A single arginine brings the only positive charge to a mostly nonpolar patch on CheW, a chemotaxis protein from Chloroflexia. That patch is the site for an 89-residue helical minibinder. Every structure and binding outcome here comes from computer prediction, not experiment.

The target sequence: MSTPALEQLSTAEPRAQIGLIILELAAERYAIPSQLVREVVRFRPWTIVPGAPPTLPGIISQRGMILPIADLRPLLGLPDAELSRTARFVVLQHQEIDMALLAESVVDLAELVEDRFEPPPAALESRRGRFIQGITEFEGSPLALLDMDTITSALREGN

The starting binder, which is the first running best: SKEEEKKKELLKKSAERAIIALLVLYPKHGQELYEAYEEFEKNPEKAKKKLEEIKKVLEDSLKKKKYSESNRKVVENAIKVVEEMLKLI

Predicted complex (target, then binder):
């Protein structure tokens, strides 16, 4: 008979993995849970709406729905970069909002052990830190897991 | 006339802005406003009932919900845009 304690020791390995889409904004890498993502589509022309908040610069029609475009660079204190052929819309749903998240590129898909992410430092960079759930190193570079709850709240407030 | 076309273009931009703001605040009503606006562009008289319905829903929400000042302005602006469309029917 095997001992239950040995089996429990073998199950003490990190268990929680999270599927991630890794995107770039201003040459920095950010992740969102892939479970939120419906599809990734090529960047294409969209209508700029003058006077809209910088975080919601326009709309796009996708699969018969109108989606607000979300640009997170202003929220994260990042500079605007001219978009290139690598740009993508990451179509996602969170807290009843469907949105097309603007990415300067989509770099990778990964499954990572969730507990490898450490809380962001309680630094004076509170603008960005509010929107970061955790930070880790991935393939030699920093990777910041976005907090989609605080991001969604900020998109609603910035109207 | 040239002045009428300028007013219609301003209304279009105002409607698009209202739709964006509602899609984030109230996704269902943002979609409904978009649908009413598209119908208005194709057949204004057919859109009248949809426009009146979304106006009533938004007005009722102002009575029932507590909004931040900015969110209240979003709902009020959407109502104003709907009223402008109704004037053209």
């Amino acid at each position: 008979m095997s001992t239950p304690a040995l089996e429990q020791l073998s199950t003490a390995e990190p268990r929680a993995q999270i599927g991630l889409i890794i995107l770039e904004l201003a040459a920095e890498r950010y992740a969102i849970p892939s479970q939120l993502v419906r599809e990734v589509v090529r960047f294409r022309p969209w209508t700029i709406v003058p006077g809209a908040p910088p975080t919601l610069p326009g709309i796009i029609s996708q699969r018969g729905m109108i989606l607000p475009i979300a640009d997170l660079r202003p929220l994260l204190g990042l500079p605007d970069a001219e978009l290139s052929r690598t740009a993508r819309f990451v179509v996602l749903q969170h807290q009843e909002i469907d949105m097309a998240l603007l990415a300067e590129s989509v770099v990778d898909l990964a499954e990572l052990v969730e507990d490898r992410f450490e809380p962001p430092p309680a630094a004076l960079e509170s603008r960005r830190g509010r929107f970061i759930q955790g930070i880790t190193e991935f393939e030699g570079s920093p990777l910041a897991l976005l907090d989609m709850d605080t991001i969604t709240s900020a998109l609603r407030e910035g109207n | 006339s040239k002045e009428e076309e300028k007013k219609k273009e301003l209304l279009k931009k105002s409607a698009e802005r209202a739709i964006i703001a509602l899609l984030v605040l109230y996704p269902k009503h943002g979609q409904e406003l978009y649908e009413a606006y598209e119908e208005f562009e194709k057949n204004p008289e057919k859109a009248k009932k949809k426009l009146e319905e979304i106006k009533k829903v938004l007005e009722d929400s102002l009575k029932k919900k507590k909004y931040s000042e900015s969110n209240r302005k979003v709902v009020e602006n959407a109502i104003k845009v709907v009223e402008e469309m109704l004037k053209l029917i």

## Ala21Lys and Leu23Ile

Is there any binding benefit from Ala21Lys with Leu23Ile? In the binder's first helix, Ala21 grazes the target's Asn159, while Leu23 rests against its Ile66 and Pro68.

None: the pair is a predicted liability and is dropped. The candidate has no reliable placement on the target, and either change could be responsible.

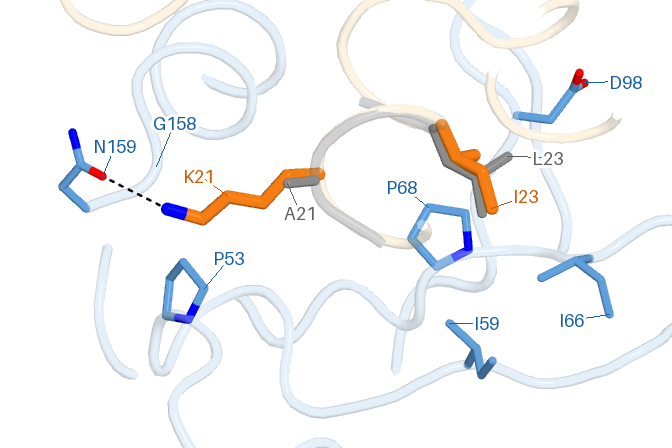
Leu23Ile and Ala21Lys near target Ile66, Pro68 and Asn159, with old side chains gray, new ones orange and target residues blue. In every panel, a dashed line is a polar contact in that particular model; the text counts only contacts that most of the models share.

## Ile20Val

Could Ile20Val boost affinity? Ile20, also in the first helix, meets the target's Val49, Leu56, Gly58 and Ile59.

No, predicted binding stays about level, so Ile20 stays. Valine loses Gly58 and Ile59 but reaches Ala52, and the binder's Arg17 gains a hydrogen bond to the Gly51 backbone. These shifts may roughly cancel.

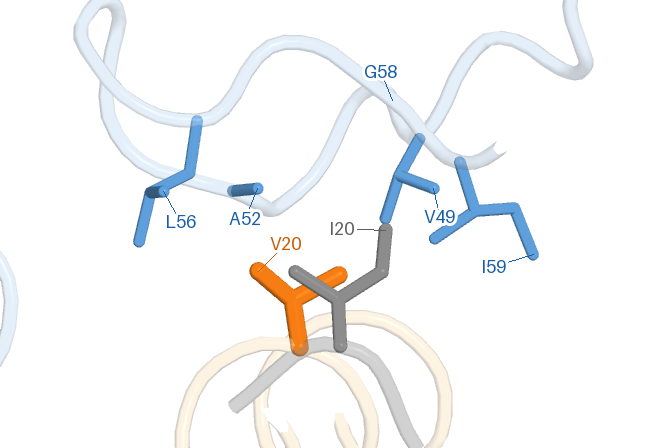
Ile20Val with target Val49, Ala52, Leu56, Gly58 and Ile59.

## Tyr34Arg

Should we expect Tyr34Arg to leave binding intact? Tyr34, in the binder's second helix, lies against the target's Ile66.

The prediction is a turn for the worse, and tyrosine stays. No dependable pose emerges. A flexible, charged side chain probably covers isoleucine less well than a ring does.

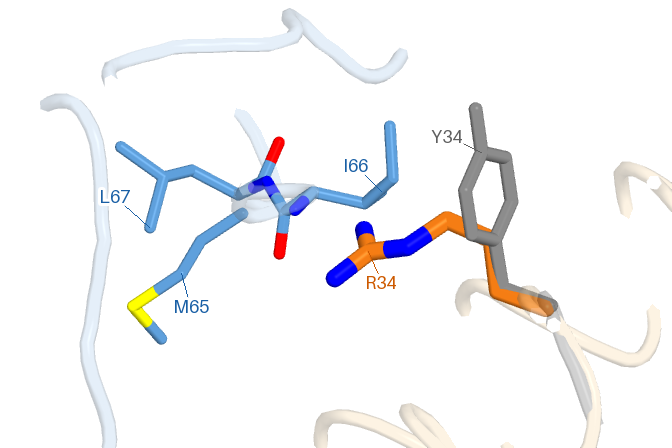
Tyr34Arg, laid onto the running best's pose, with target Met65, Ile66 and Leu67.

## Leu23Arg

If Leu23Arg were the only difference from the running best, would binding remain the same? The binder's leucine touches Ile66 and Pro68 on a target strand.

No, it is predicted to decrease, and the candidate is set aside. Its position on the target is uncertain, plausibly because these nonpolar neighbors offer nothing to offset a buried charge.

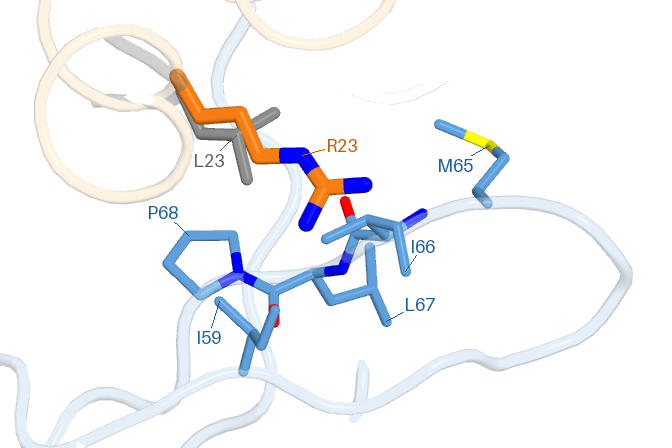
Leu23Arg, laid onto the running best's pose, with target Ile59, Ile66 and Pro68.

## Asn71Gln

Does binding benefit from Asn71Gln? Asn71, in the binder's fourth helix, only brushes the target's Arg156.

Yes, a benefit is predicted, and this becomes the running best. Gln71 leans on the target's Glu157 and hydrogen-bonds to it, as the binder's Ser68 and Ser70 now do too. Glutamine's extra methylene may supply the necessary reach.

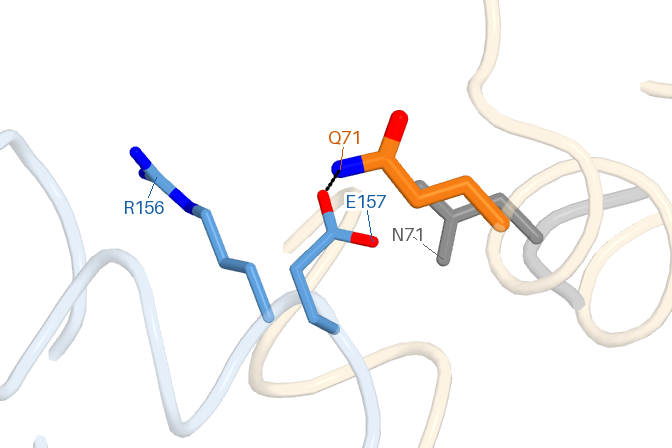
Asn71Gln with target Arg156 and Glu157.

## Val24Glu

Could Val24Glu strengthen binding? The binder's Val24 nestles among the target's Leu56, Pro68, Leu155 and Arg156, and its backbone hydrogen-bonds to that arginine.

No, predicted binding falls sharply, so valine stays. The candidate finds no trustworthy pose. Despite the nearby arginine, this spot is largely nonpolar and probably makes a carboxylate costly to bury.

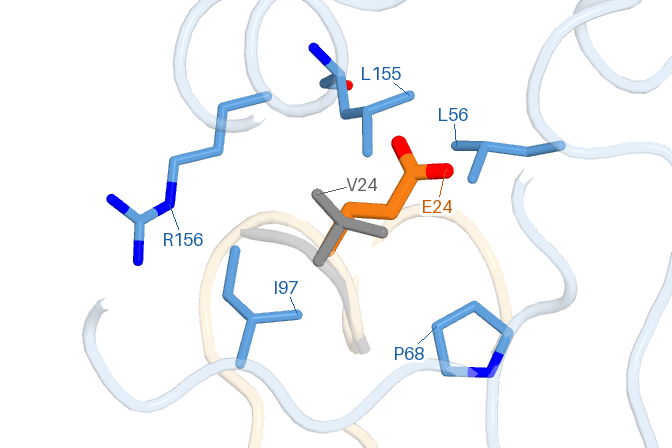
Val24Glu, laid onto the running best's pose, with target Leu56, Pro68, Leu155 and Arg156.

## Glu16Lys and Gln31Tyr

Would Glu16Lys with Gln31Tyr leave binding intact? In the binder, Glu16 sits against the target's Val49, and Gln31 hydrogen-bonds to the backbone of its Ile66.

Predicted binding becomes far worse, and neither change is kept. The pose is unreliable. Losing glutamine's hydrogen bond could matter, as could reversing the charge, but the effects cannot be separated.

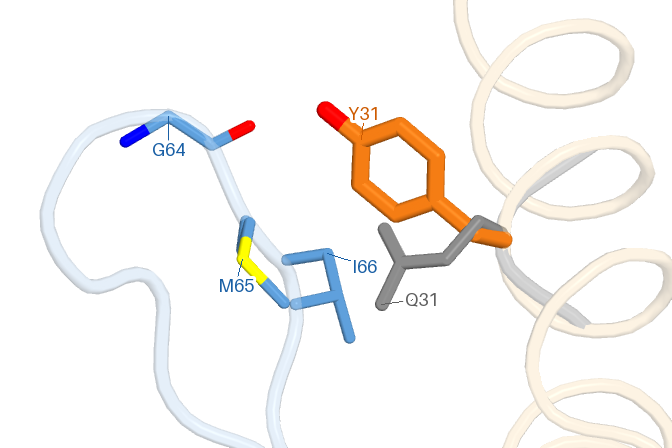
Gln31Tyr, laid onto the running best's pose, with target Gly64, Met65 and Ile66.

## Tyr34Phe

With Tyr34Phe as the only difference, would binding remain the same? This removes the hydroxyl from the binder ring lying on the target's Ile66.

Yes, it is predicted to stay about the same, and the running best stands. Phenylalanine touches both Ile59 and Ile66, suggesting that the ring does the work and the hydroxyl is dispensable.

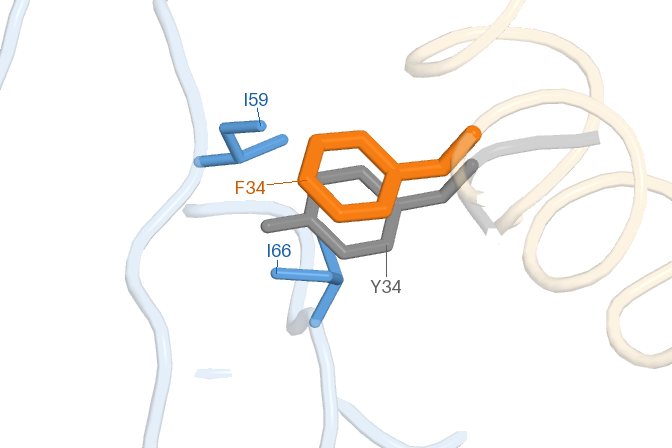
Tyr34Phe with target Ile59 and Ile66.

## Tyr34Lys

Is anything gained from Tyr34Lys, which puts an amine-tipped chain where the binder's ring meets the target's Ile66?

No, it is a large predicted liability and is discarded. As with arginine, no convincing pose appears. Giving up a broad nonpolar face for a charge again seems the likely trouble.

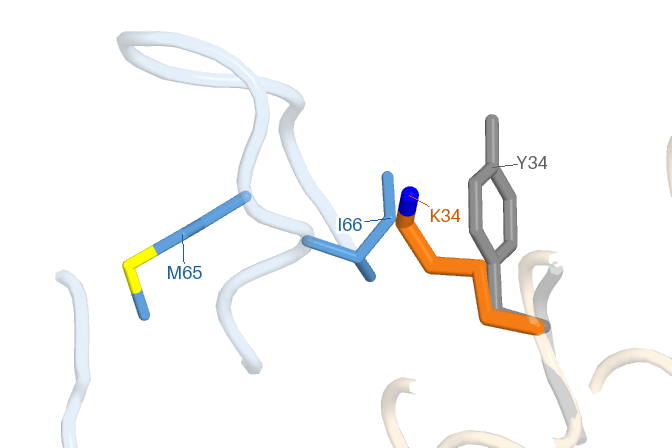
Tyr34Lys, laid onto the running best's pose, with target Met65 and Ile66.

## Glu16Leu

Could Glu16Leu boost affinity? The glutamate, in the binder's first helix, touches Val49 in a target loop.

Yes, the predicted boost is large, making this the running best. Leucine touches the same valine, while the binder's Ser70 loses its hydrogen bond to the Glu157 backbone. The gain probably comes from giving valine a nonpolar partner in place of a charged one.

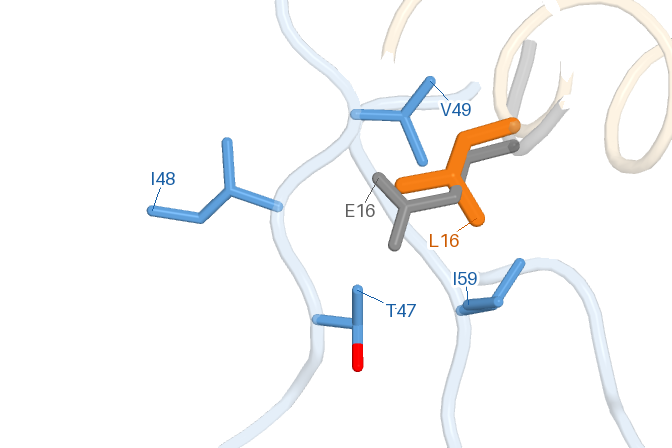
Glu16Leu with target Thr47, Ile48, Val49 and Ile59.

## Tyr34Ile

Should we expect Tyr34Ile to alter binding? In the running best, Tyr34 now spans the target's Ile59 and Ile66.

Yes, predicted binding worsens, so tyrosine remains. Isoleucine reaches only Ile66, and the binder's Leu23 loses touch with that residue, although Ser70 regains its bond to the Glu157 backbone. Being nonpolar seems insufficient without the breadth of a ring.

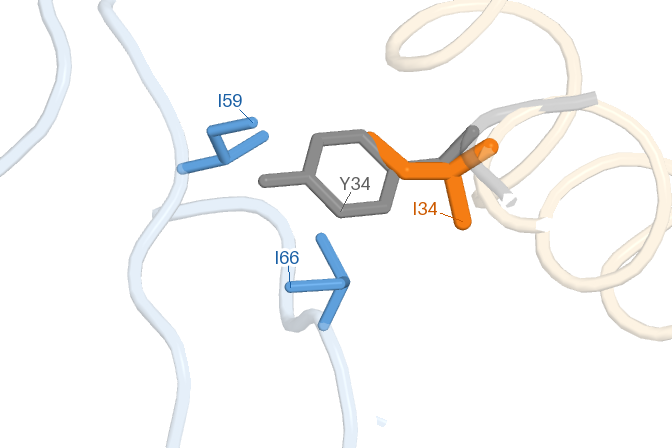
Tyr34Ile with target Ile59 and Ile66.

## Pro27Asp

If Pro27Asp were the sole change, would binding hold steady? Pro27, in the binder's second helix, rests on the target's Ile97.

No, a decrease is predicted, and proline stays. The aspartate lands near the target's Asp98, where like charges probably repel. The binder's Arg17 also shifts its hydrogen bond from the backbone of Pro50 to that of Gly51.

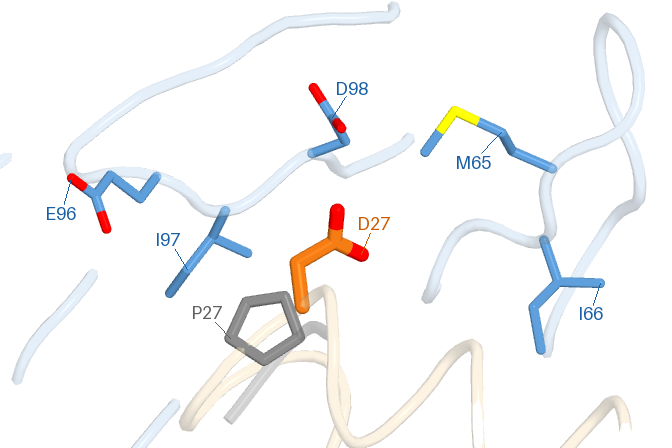
Pro27Asp with target Glu96, Ile97 and Asp98.

## Ser70Asn

Is there a benefit from Ser70Asn? Ser70, in the binder's fourth helix, now only skims the target's Glu157.

Neither benefit nor harm is predicted, and serine stays. Asparagine hydrogen-bonds to the Glu157 backbone, but a bond at the interface's edge may do little more than replace one to water.

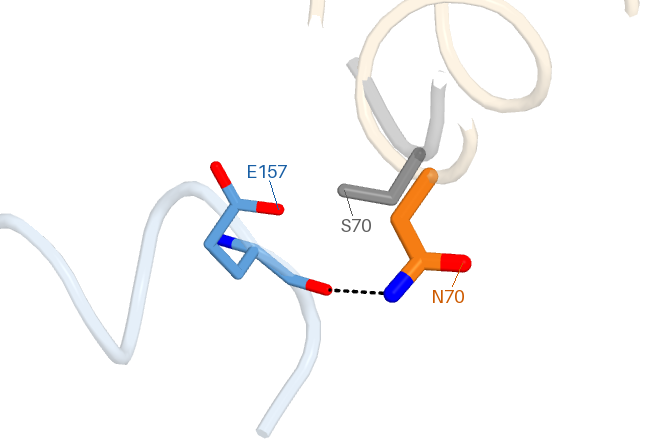
Ser70Asn with target Glu157.

## Ser68Asn

Could Ser68Asn tighten binding? Ser68 sits in a binder loop and at this stage makes no consistent contact with the target.

No, predicted binding stays about level, and the running best stands. Asparagine finds no lasting partner either, which likely explains the indifference.

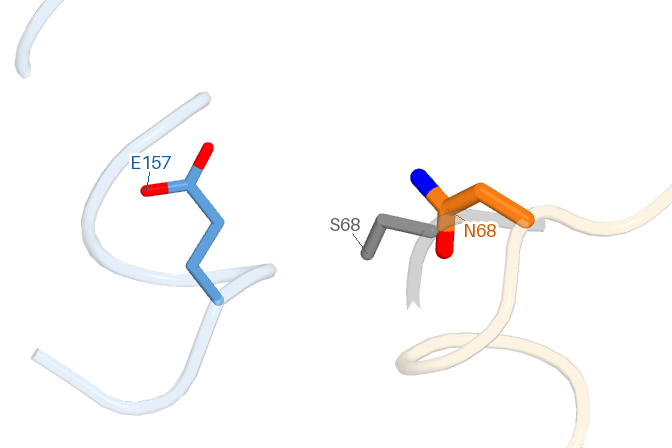
Ser68Asn with target Glu157.

## Val24Ser and Ser70Arg

Should binding stay intact with Val24Ser and Ser70Arg? The binder's Val24 touches the target's Leu56 and Pro68, with a backbone hydrogen bond to Arg156, while Ser70 grazes Glu157.

Predicted binding gets far worse, and both are dropped. Arg70 lies against Glu157 and hydrogen-bonds to its backbone, but Ser24 makes only glancing contacts. Lost nonpolar packing is a plausible cause, though neither change is tested alone.

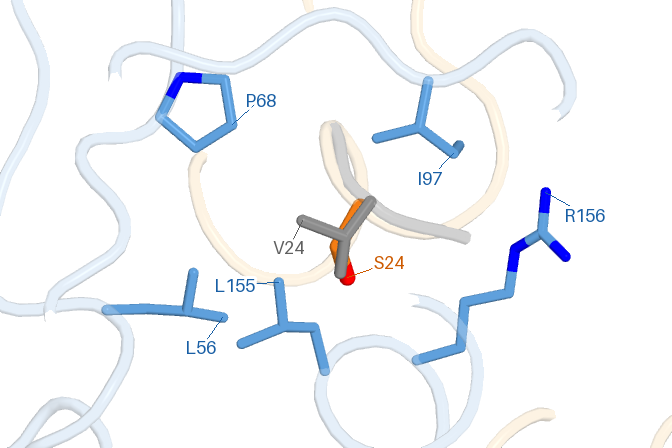
Val24Ser with target Leu56, Pro68, Ile97, Leu155 and Arg156.

## Leu11Ile and Leu25Asn

If Leu11Ile and Leu25Asn were the only differences, would binding remain the same? In the binder's first helix, Leu11 has no regular target contact and Leu25 just brushes the target's Arg156.

No, it is predicted to increase, and both enter the running best. Ile11 stays clear of the target, while Asn25 settles against Arg156. An amide may suit that charged neighbor better, but the credit belongs to the pair.

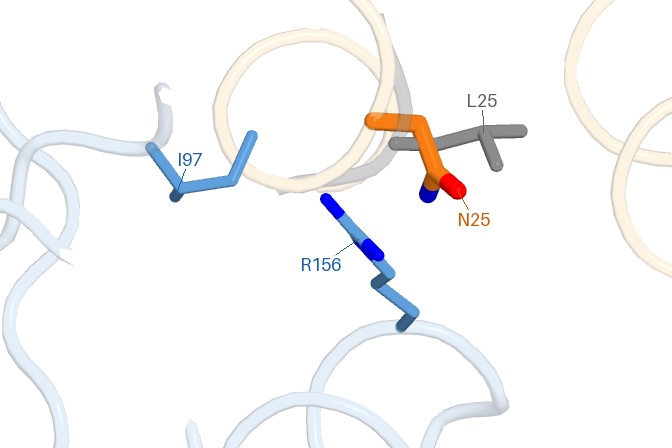
Leu25Asn with target Ile97 and Arg156.

## Ile20Tyr

Does Ile20Tyr bring any benefit? The binder's Ile20 now sits among the target's Leu56, Gly58, Ile59 and Pro68.

No, it is a major predicted liability, so isoleucine stays. Tyrosine keeps those neighbors, adds Val49 and hydrogen-bonds to the Ile69 backbone. But the binder's Leu16 loses Val49, Val24 loses Leu56, and Arg17 loses its bond to Pro50. Despite fresh contacts from Ala21 and Leu23, the bulky ring seems to push the helix out of place.

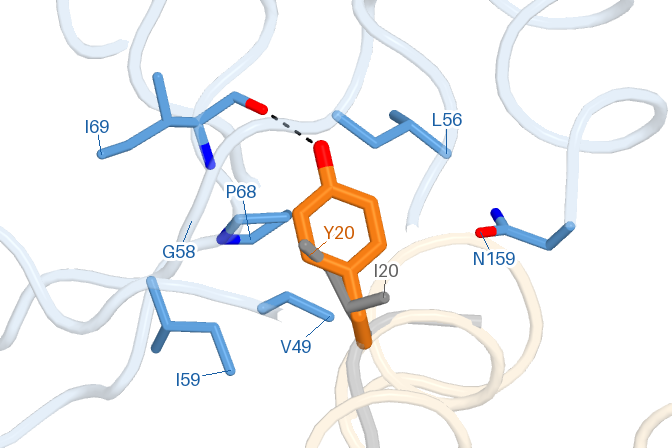
Ile20Tyr with target Val49, Leu56, Gly58, Ile59, Pro68 and Ile69.

## Leu16Ile

Could Leu16Ile raise affinity? It swaps the binder leucine on the target's Val49 for its isomer.

No, predicted binding drops steeply, and leucine stays. Isoleucine still touches Val49, while the binder's Ile20 loses Pro68 and Ala21 gains Asn159. These contacts hardly explain so large a loss, though isoleucine's branch near the backbone may fit the helix less well.

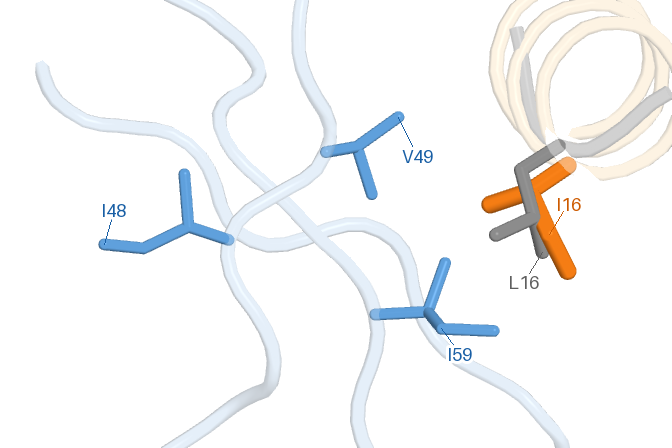
Leu16Ile with target Ile48, Val49 and Ile59.

## What this target wants

The best design overall carries Leu11Ile, Glu16Leu, Leu25Asn and Asn71Gln. It has a confidently modelled interface and is predicted to bind far better than the starting binder.

Its sequence: SKEEEKKKELIKKSALRAIIALLVNYPKHGQELYEAYEEFEKNPEKAKKKLEEIKKVLEDSLKKKKYSESQRKVVENAIKVVEEMLKLI

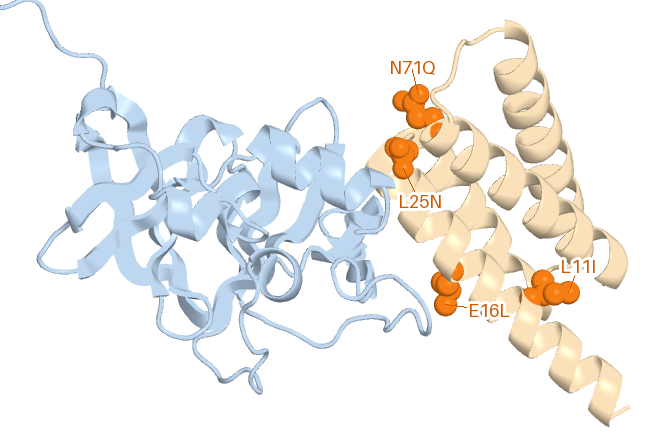
The final complex, with the target pale blue, the binder pale orange and side chains that differ from the start as orange spheres.

The predictions favor well-fitted nonpolar side chains along the binder's first helix: leucine at 16 against the target's Val49, isoleucine or valine at 20 beside Leu56, and Leu23 and Val24 around Pro68. On the second helix, they favor keeping Pro27 on Ile97 and an aromatic ring at 34 over Ile59 and Ile66.

Polar contacts frame this core, with the binder's Arg17 and Gln31 hydrogen-bonding to the target's backbone and Asn25 beside Arg156. Glutamine is favored at 71, although its early bond to Glu157 is absent from the final interface. Asparagine at 68 or 70 makes little predicted difference.

The predictions disfavor arginine at 23, acids at 24 or 27, positive charge or isoleucine at 34, tyrosine at 20 and isoleucine at 16. On this patch, a side chain's shape appears to matter as much as its hydrophobicity.